Q: The target is a cytidine deaminase from Chloroflexota, and the site is a helix near its N terminus, together with a neighbouring strand.

The target's sequence is: MVQPNVIDERKLNALKVLASQSAQNAYAPYSRYKVGAAVLVEDGRIYGGCNIENAAYPSGICAERVAIFKAVEAGHRKIIALAVSTANGGSPCGACRQVMREFLDDDTPIFILNGVGELVEEMKFSDLLPRSFGPEDLQISA

The starting nanobody is: QVQLVETGGGLVQPGGSLRLSCTASGFTGDIFYMTWYRQAPGKQRELVAVIFTEYDQINYTDSVRGRFTISRDNTKNMVYLQMNSLKPEDTAVYYCNVDKPDSWGQGTQVTVSS

A model of the two together, with the target as the first chain:
């Protein structure tokens, strides 16, 4: 019997704690706006990330992408939950949403946290980027 | 029932050291993370350090980084906080937590003063 994608509450708590703690590692000298993120992969491991600003602003990288890239570099290809922590509960930027599309399914839960780690909003990834371009659009039948 | 017992607090001069211990009991199954929090009088409880058990990934709040070290003993369900270079600002009740953020022990008082 296949169980639905119910994530253990203790793992969700660990994910949220890592997202909030990762914000403390942010390199944000220009905005002073610390963002943390964490991703949960299928085998239960979690990876954190923080925003890393650059004096040439377009060269900066968001916390969500740092967390995703660490998980991918560690060999994982599927992310089953993501949390992001900001002082004001802000939503992921558009570039981060497209990067998420590569590794998250439409029903993957997204947790938005405030600066003290409290849940502001829970949504599914498809709420952030509906009808998006993804890997399926590049597959060509033989 | 989860039980958390913190020990090792005390009065210490600025620049001194203390080692806190936490024993967690009443768990069944795996433990995913262990934390230390602190609460100074009139302030909210704040996270100090966390260790995630699967890869021993460790995070600290900025005010303690380089001075405090979290560690654990896999065989005894214990978590430790080695506190060096203590400052008056570190004065607080210290609490551990394991997987369940709504379960708290009595805490252990750390007082840093001349």
């Amino acid at each position: 019997m296949v169980q639905p994608n119910v994530i253990d509450e203790r793992k969700l708590n660990a994910l949220k704690v890592l997202a909030s703690q990762s914000a403390q590692n942010a390199y944000a000298p220009y905005s002073r706006y610390k963002v943390g993120a964490a991703v949960l992969v299928e085998d239960g491991r979690i990876y954190g990330g923080c925003n890393i600003e650059n004096a040439a602003y377009p060269s900066g990288i968001c916390a969500e992408r740092v967390a995703i890239f660490k998980a991918v570099e560690a060999g994982h290809r599927k992310i089953i939950a993501l949390a992001v922590s900001t002082a004001n509960g802000g939503s992921p930027c558009g570039a981060c949403r497209q990067v998420m599309r590569e590794f998250l399914d439409d029903d993957t839960p997204i947790f938005i946290l405030n600066g003290v780690g409290e849940l502001v909003e829970e949504m599914k990834f498809s709420d952030l980027l509906p009808r998006s371009f993804g890997p399926e659009d590049l597959q060509i039948s033989a | 029932q989860v039980q958390l017992v913190e020990t090792g607090g005390g009065l210490v001069q600025p620049g001194g050291s203390l080692r806190l211990s936490c024993t967690a009991s009443g768990f069944t199954g795996d433990i995913f993370y262990m934390t230390w929090y602190r609460q100074a009088p009139g302030k909210q409880r704040e996270l100090v350090a966390v260790i995630f058990t699967e890869y021993d990934q460790i995070n600290y709040t900025d005010s303690v980084r380089g001075r405090f070290t979290i560690s654990r003993d896999n065989t005894k369900n214990m978590v430790y906080l080695q506190m060096n270079s203590l400052k008056p600002e570190d004065t607080a009740v210290y609490y551990c937590n394991v997987d369940k953020p709504d379960s708290w022990g009595q805490g252990t008082q750390v007082t840093v003063s001349s």

How do they meet?

A: Every structure and every effect on binding here is computed, a judgement from a prediction model rather than a measurement. Numbering runs sequentially along each chain, without an antibody scheme. The nanobody's CDR1 lies against target R10 to V17, while CDR2 covers A14 to Q21 and reaches R45 and I46 on the strand. CDR3 meets R10 and N13, and the framework adds contacts around Q21 and N25.

Q: Every replacement is in the nanobody. What does F52R in CDR2 do?

A: It underperforms the start in silico by a wide margin. F52 rests on target A14, V17, L18 and I46, whereas the mutant has no reliable pose. That greasy patch probably tolerates a charge poorly.

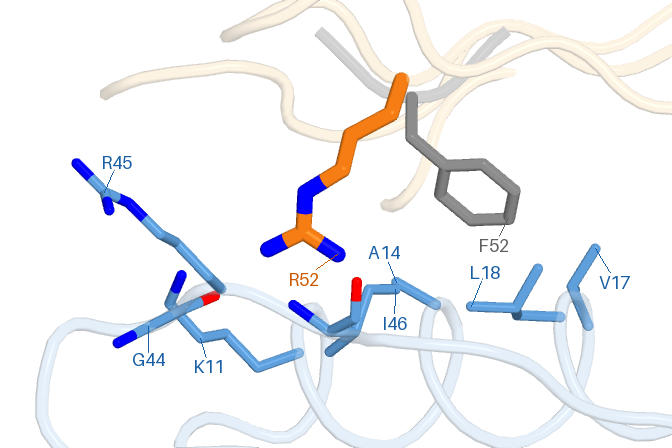
F52R overlaid on the earlier pose near target A14, V17, L18 and I46, with the old side chain gray, the new one orange and target residues blue. Only one of the repeated predictions is pictured each time, with dashes for its possible hydrogen bonds; a bond that most other predictions lack is treated as absent in the text.

Q: And F52I?

A: It outperforms the start in silico and becomes the running best. Isoleucine keeps only the contact with target A14, but nanobody V48 gains a backbone hydrogen bond to Q21, Q57 bonds to the I46 backbone, and N59 meets L18. A smaller hydrophobic residue may let its neighbours settle closer.

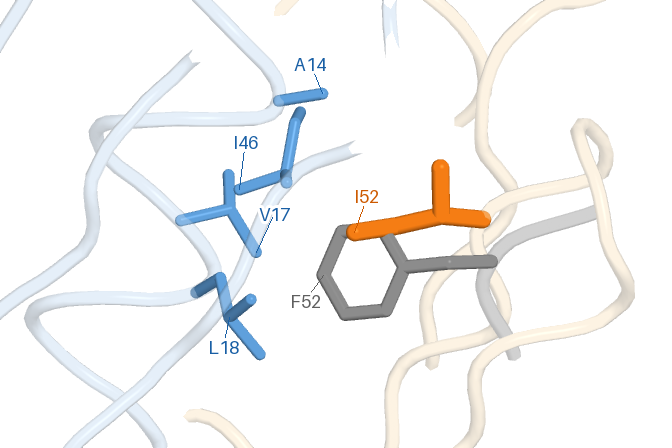
F52I beside target A14, V17, L18 and I46.

Q: What about Y33E in CDR1?

A: By the score it is far inferior to the running best. Y33 covers target N13, A14 and V17, and with glutamate no convincing pose emerges. A carboxylate is presumably a poor substitute for a ring on this largely nonpolar surface.

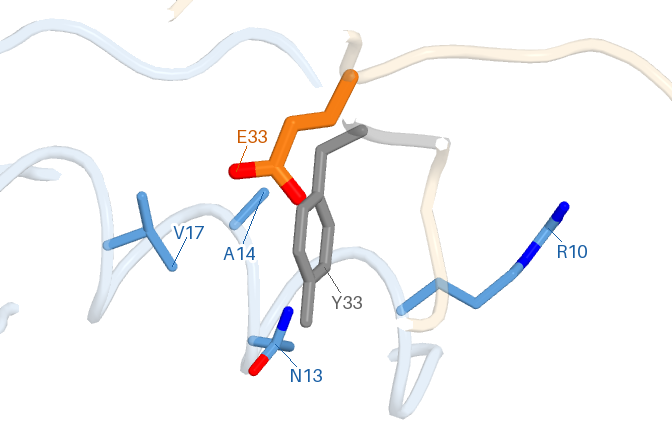
Y33E with target R10, N13, A14 and V17.

Q: How do F32Y and T35I in CDR1 fare with Y55R in CDR2?

A: The mutant is about level with the running best, so none is kept. Y32 adds contact with target A14 and a hydrogen bond to the G44 backbone, and I35 presses on V17, which threonine only grazes. R55 forms a salt bridge with D43 but sits near the like-charged R45. Nanobody Y33 and V50 lose V17, and V48 loses its bond to Q21, so gains and losses may cancel.

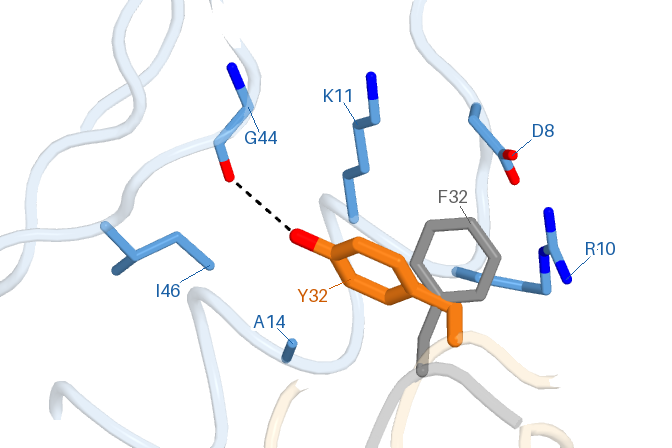
F32Y among target R10, K11, A14 and G44.

Q: What happens with N59P in CDR2?

A: The score is essentially unchanged, and N59 stays. Proline retains the backbone hydrogen bond to target Q21 and exchanges contacts with L18 and Q21 for one with N25. Nanobody I58 picks up Q21, but the bonds from V48 and Q57 go, in what looks like an even trade.

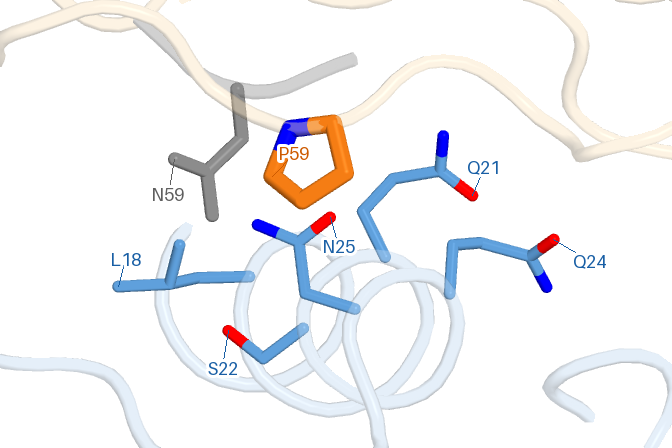
N59P near target L18, Q21 and N25.

Q: And F32Y alone?

A: This mutant is superior by the score and takes over as the running best. The ring still lies against target R10 and K11, now reaches A14, and hydrogen bonds to the G44 backbone, plausibly through its new hydroxyl. T35I, Y55R or both apparently offset this benefit in the earlier combination.

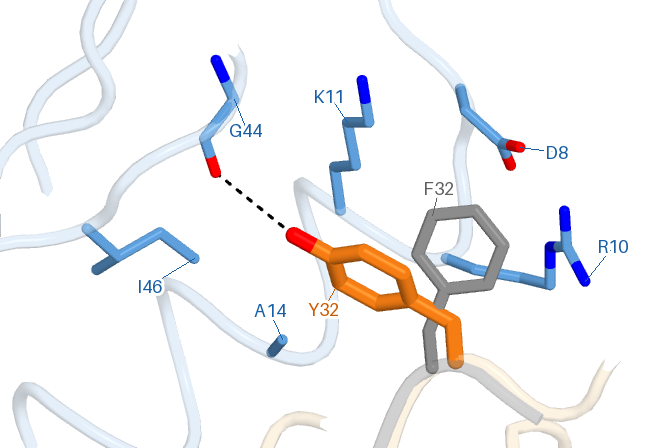
F32Y with target R10, K11, A14 and G44.

Q: What comes of Y33F, N59Q and D99E, one in each CDR?

A: Together they outperform the running best in silico, and all are carried forward. F33 covers the same target N13, A14 and V17, so the hydroxyl seems dispensable. Q59 keeps L18 but loses Q21, and E99 stays against R10 without aspartate's salt bridge. Nanobody T50's position, still valine here, and I52 both gain contact with L18, which may explain the improvement, though no single replacement can be credited.

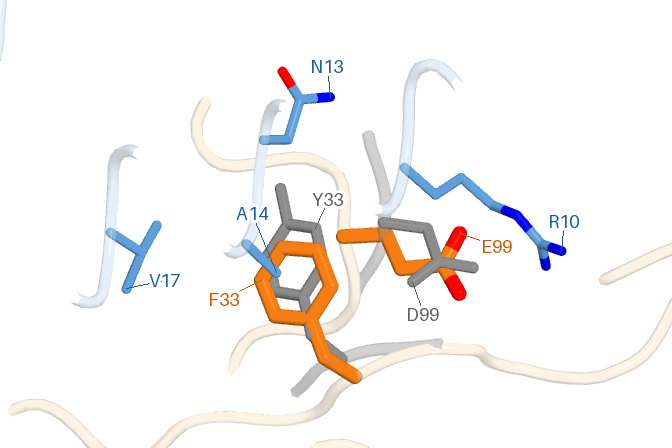
Y33F and D99E alongside target R10, N13, A14 and V17.

Q: How about E54K in CDR2 with E99T in CDR3?

A: The pair underperforms heavily in silico. In the running best, E54 forms a salt bridge with target K11 and E99 leans on R10, but the mutant has no dependable pose. Removing two acids and adding a lysine probably clashes with this positive end of the helix.

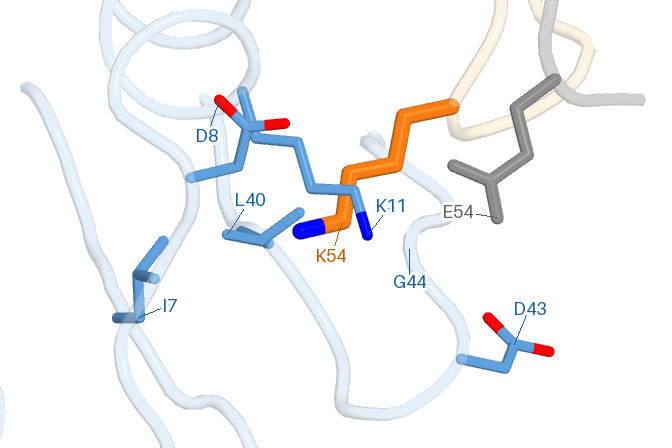
E54K overlaid on the earlier pose near target D8, K11 and D43.

Q: And D30E in CDR1 with V50T in CDR2?

A: That mutant is superior by the score, making it the running best. E30 keeps the backbone hydrogen bond to target R10. T50, similar in shape to valine, holds on to L18 and adds a hydrogen bond to Q21, as does nanobody T61. Those bonds are a plausible cause, but neither replacement is tested alone.

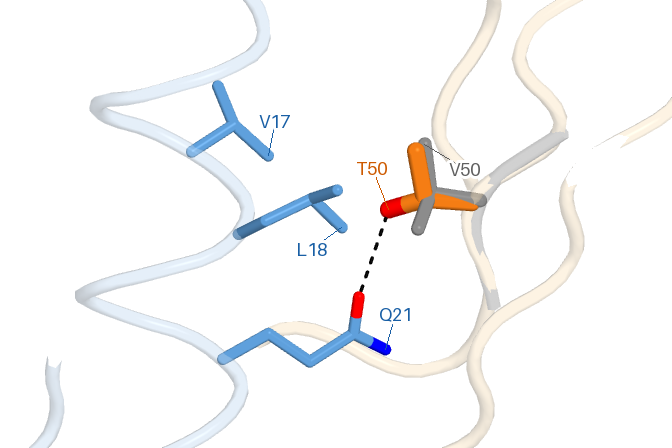
V50T next to target V17, L18 and Q21.

Q: What does K100L in CDR3 do?

A: It is far inferior by the score, and the model cannot place the mutant with confidence. K100 has no consistent target contact in the running best, so the contacts do not explain this.

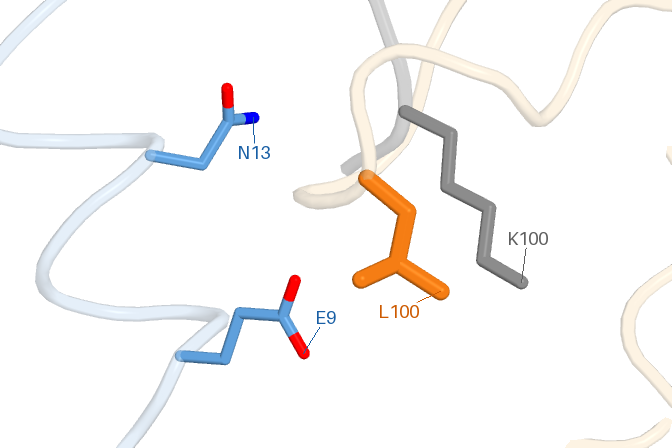
K100L near target E9 and N13.

Q: What about T50V, I52Q and Y55F, all in CDR2?

A: In silico they underperform badly, leaving no trustworthy pose. Valine lacks the hydroxyl for T50's bond to target Q21, glutamine brings polarity where I52 meets A14 and L18, and phenylalanine lacks the hydroxyl that probably links Y55 to the D43 backbone. Any of these could be responsible.

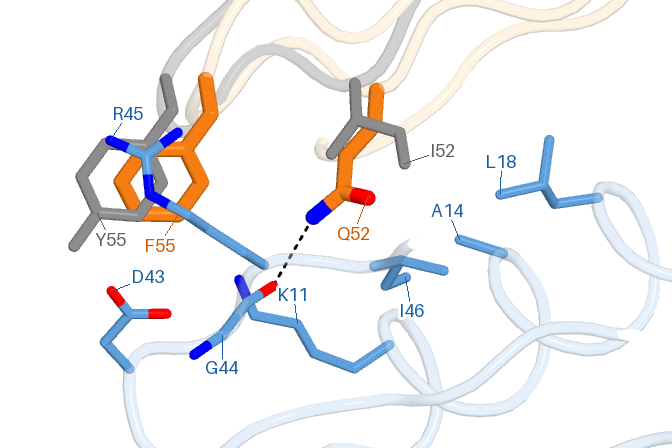
Y55F and I52Q with target A14, L18, D43 and R45.

Q: Suppose Y32F, T50V and Q59N restore three starting residues?

A: The score makes this mutant much inferior to the running best. F32 loses target A14, while V50 loses the Q21 bond and scarcely reaches L18. Q59 by now hydrogen bonds to Q21 and S22, but the shorter asparagine keeps only its L18 contact. Framework L47 and T61 also lose bonds, to Q24 and Q21, suggesting that this polar network holds together as a unit.

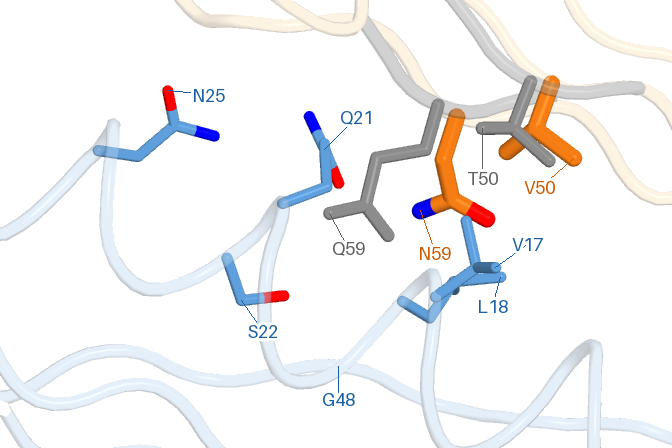
Q59N and T50V beside target L18, Q21 and S22.

Q: And P101T in CDR3?

A: It outperforms the running best in silico and is kept. Neither proline nor threonine makes steady target contact at this stage. However, nanobody K100 now rests on target N13 and V17, while E99 loses its packing against R10. Removing proline may free the loop to reposition.

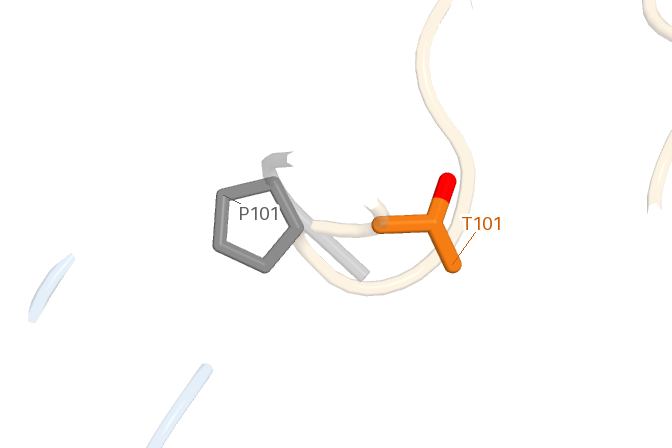
P101T, with no target residue close enough to be drawn.

Q: How does E54N in CDR2 fare?

A: It underperforms by a large margin in silico. The salt bridge to target K11 disappears, asparagine only brushes R45, and the pose shifts. Nanobody Y32 gains a bond to D8 and Q57 meets L18, but L47 and V48 lose their bonds to Q24 and Q21. The acid seems to anchor the orientation, which also fits the mutant containing E54K.

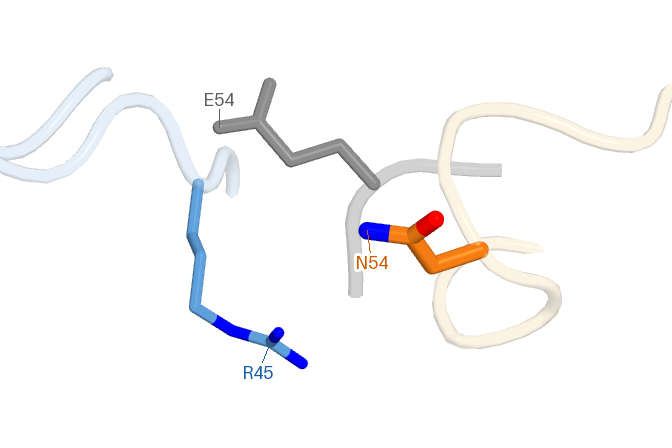
E54N near target R45, with the old binder overlaid on the new pose.

Q: What about I31V and Y32A in CDR1 with Y55W in CDR2?

A: The mutant is greatly inferior by the score and is dropped. Position 31 only skims target R10 either way, and A32 keeps R10 but loses K11. W55 retains R45 and the bond to the D43 backbone, though it no longer packs against D43. Losing the ring at 32 is a plausible cause, but it is not isolated.

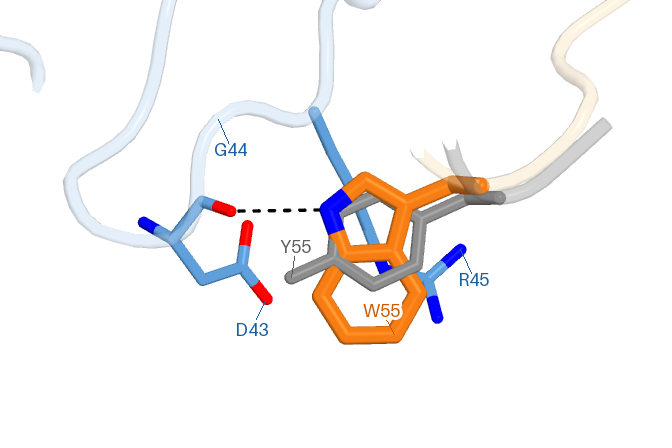
Y55W with target D43, G44 and R45.

Q: Which design is best overall?

A: The one carrying D30E, F32Y, Y33F, V50T, F52I, N59Q, D99E and P101T. It is far superior to the start by the score, and its interface is predicted with confidence.

Its sequence is: QVQLVETGGGLVQPGGSLRLSCTASGFTGEIYFMTWYRQAPGKQRELVATIITEYDQIQYTDSVRGRFTISRDNTKNMVYLQMNSLKPEDTAVYYCNVEKTDSWGQGTQVTVSS

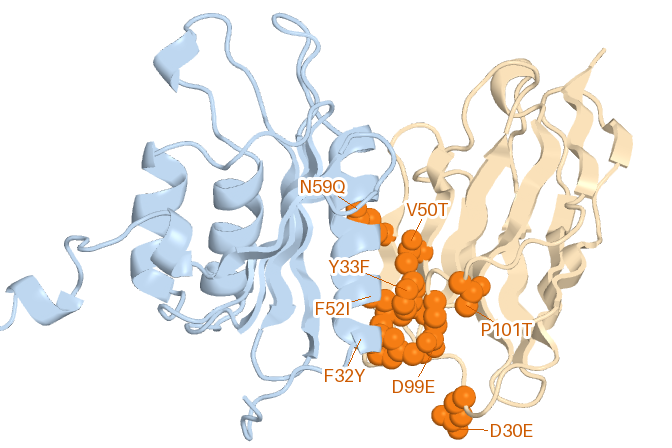
The final complex, with the target pale blue, the binder pale orange and side chains that differ from the start as orange spheres.

Q: What does this target want from a binder?

A: The predictions favor nonpolar cover for the middle of the helix: an aromatic ring at nanobody position 33 over target N13, A14 and V17, and a compact hydrophobe such as isoleucine at 52 against A14 and L18. At the positive end, they favor tyrosine at 32 and acids at 54 and 99, which form salt bridges with K11 and R10 in the final model.

Around target Q21 to N25, they favor hydrogen bonding from nanobody T50 and Q59, supported by framework L47, V48 and Y60 to D62. Nanobody Y55 and Q57 hold the backbone at D43 and I46, and CDR3 does best with lysine at 100 and threonine at 101.

The predictions argue against charge at 33 or 52, removing the acid at 54, and leucine at 100. Shrinking 32 or stripping hydrogen-bonding groups from CDR2 also looks risky, though that evidence comes mainly from combined replacements.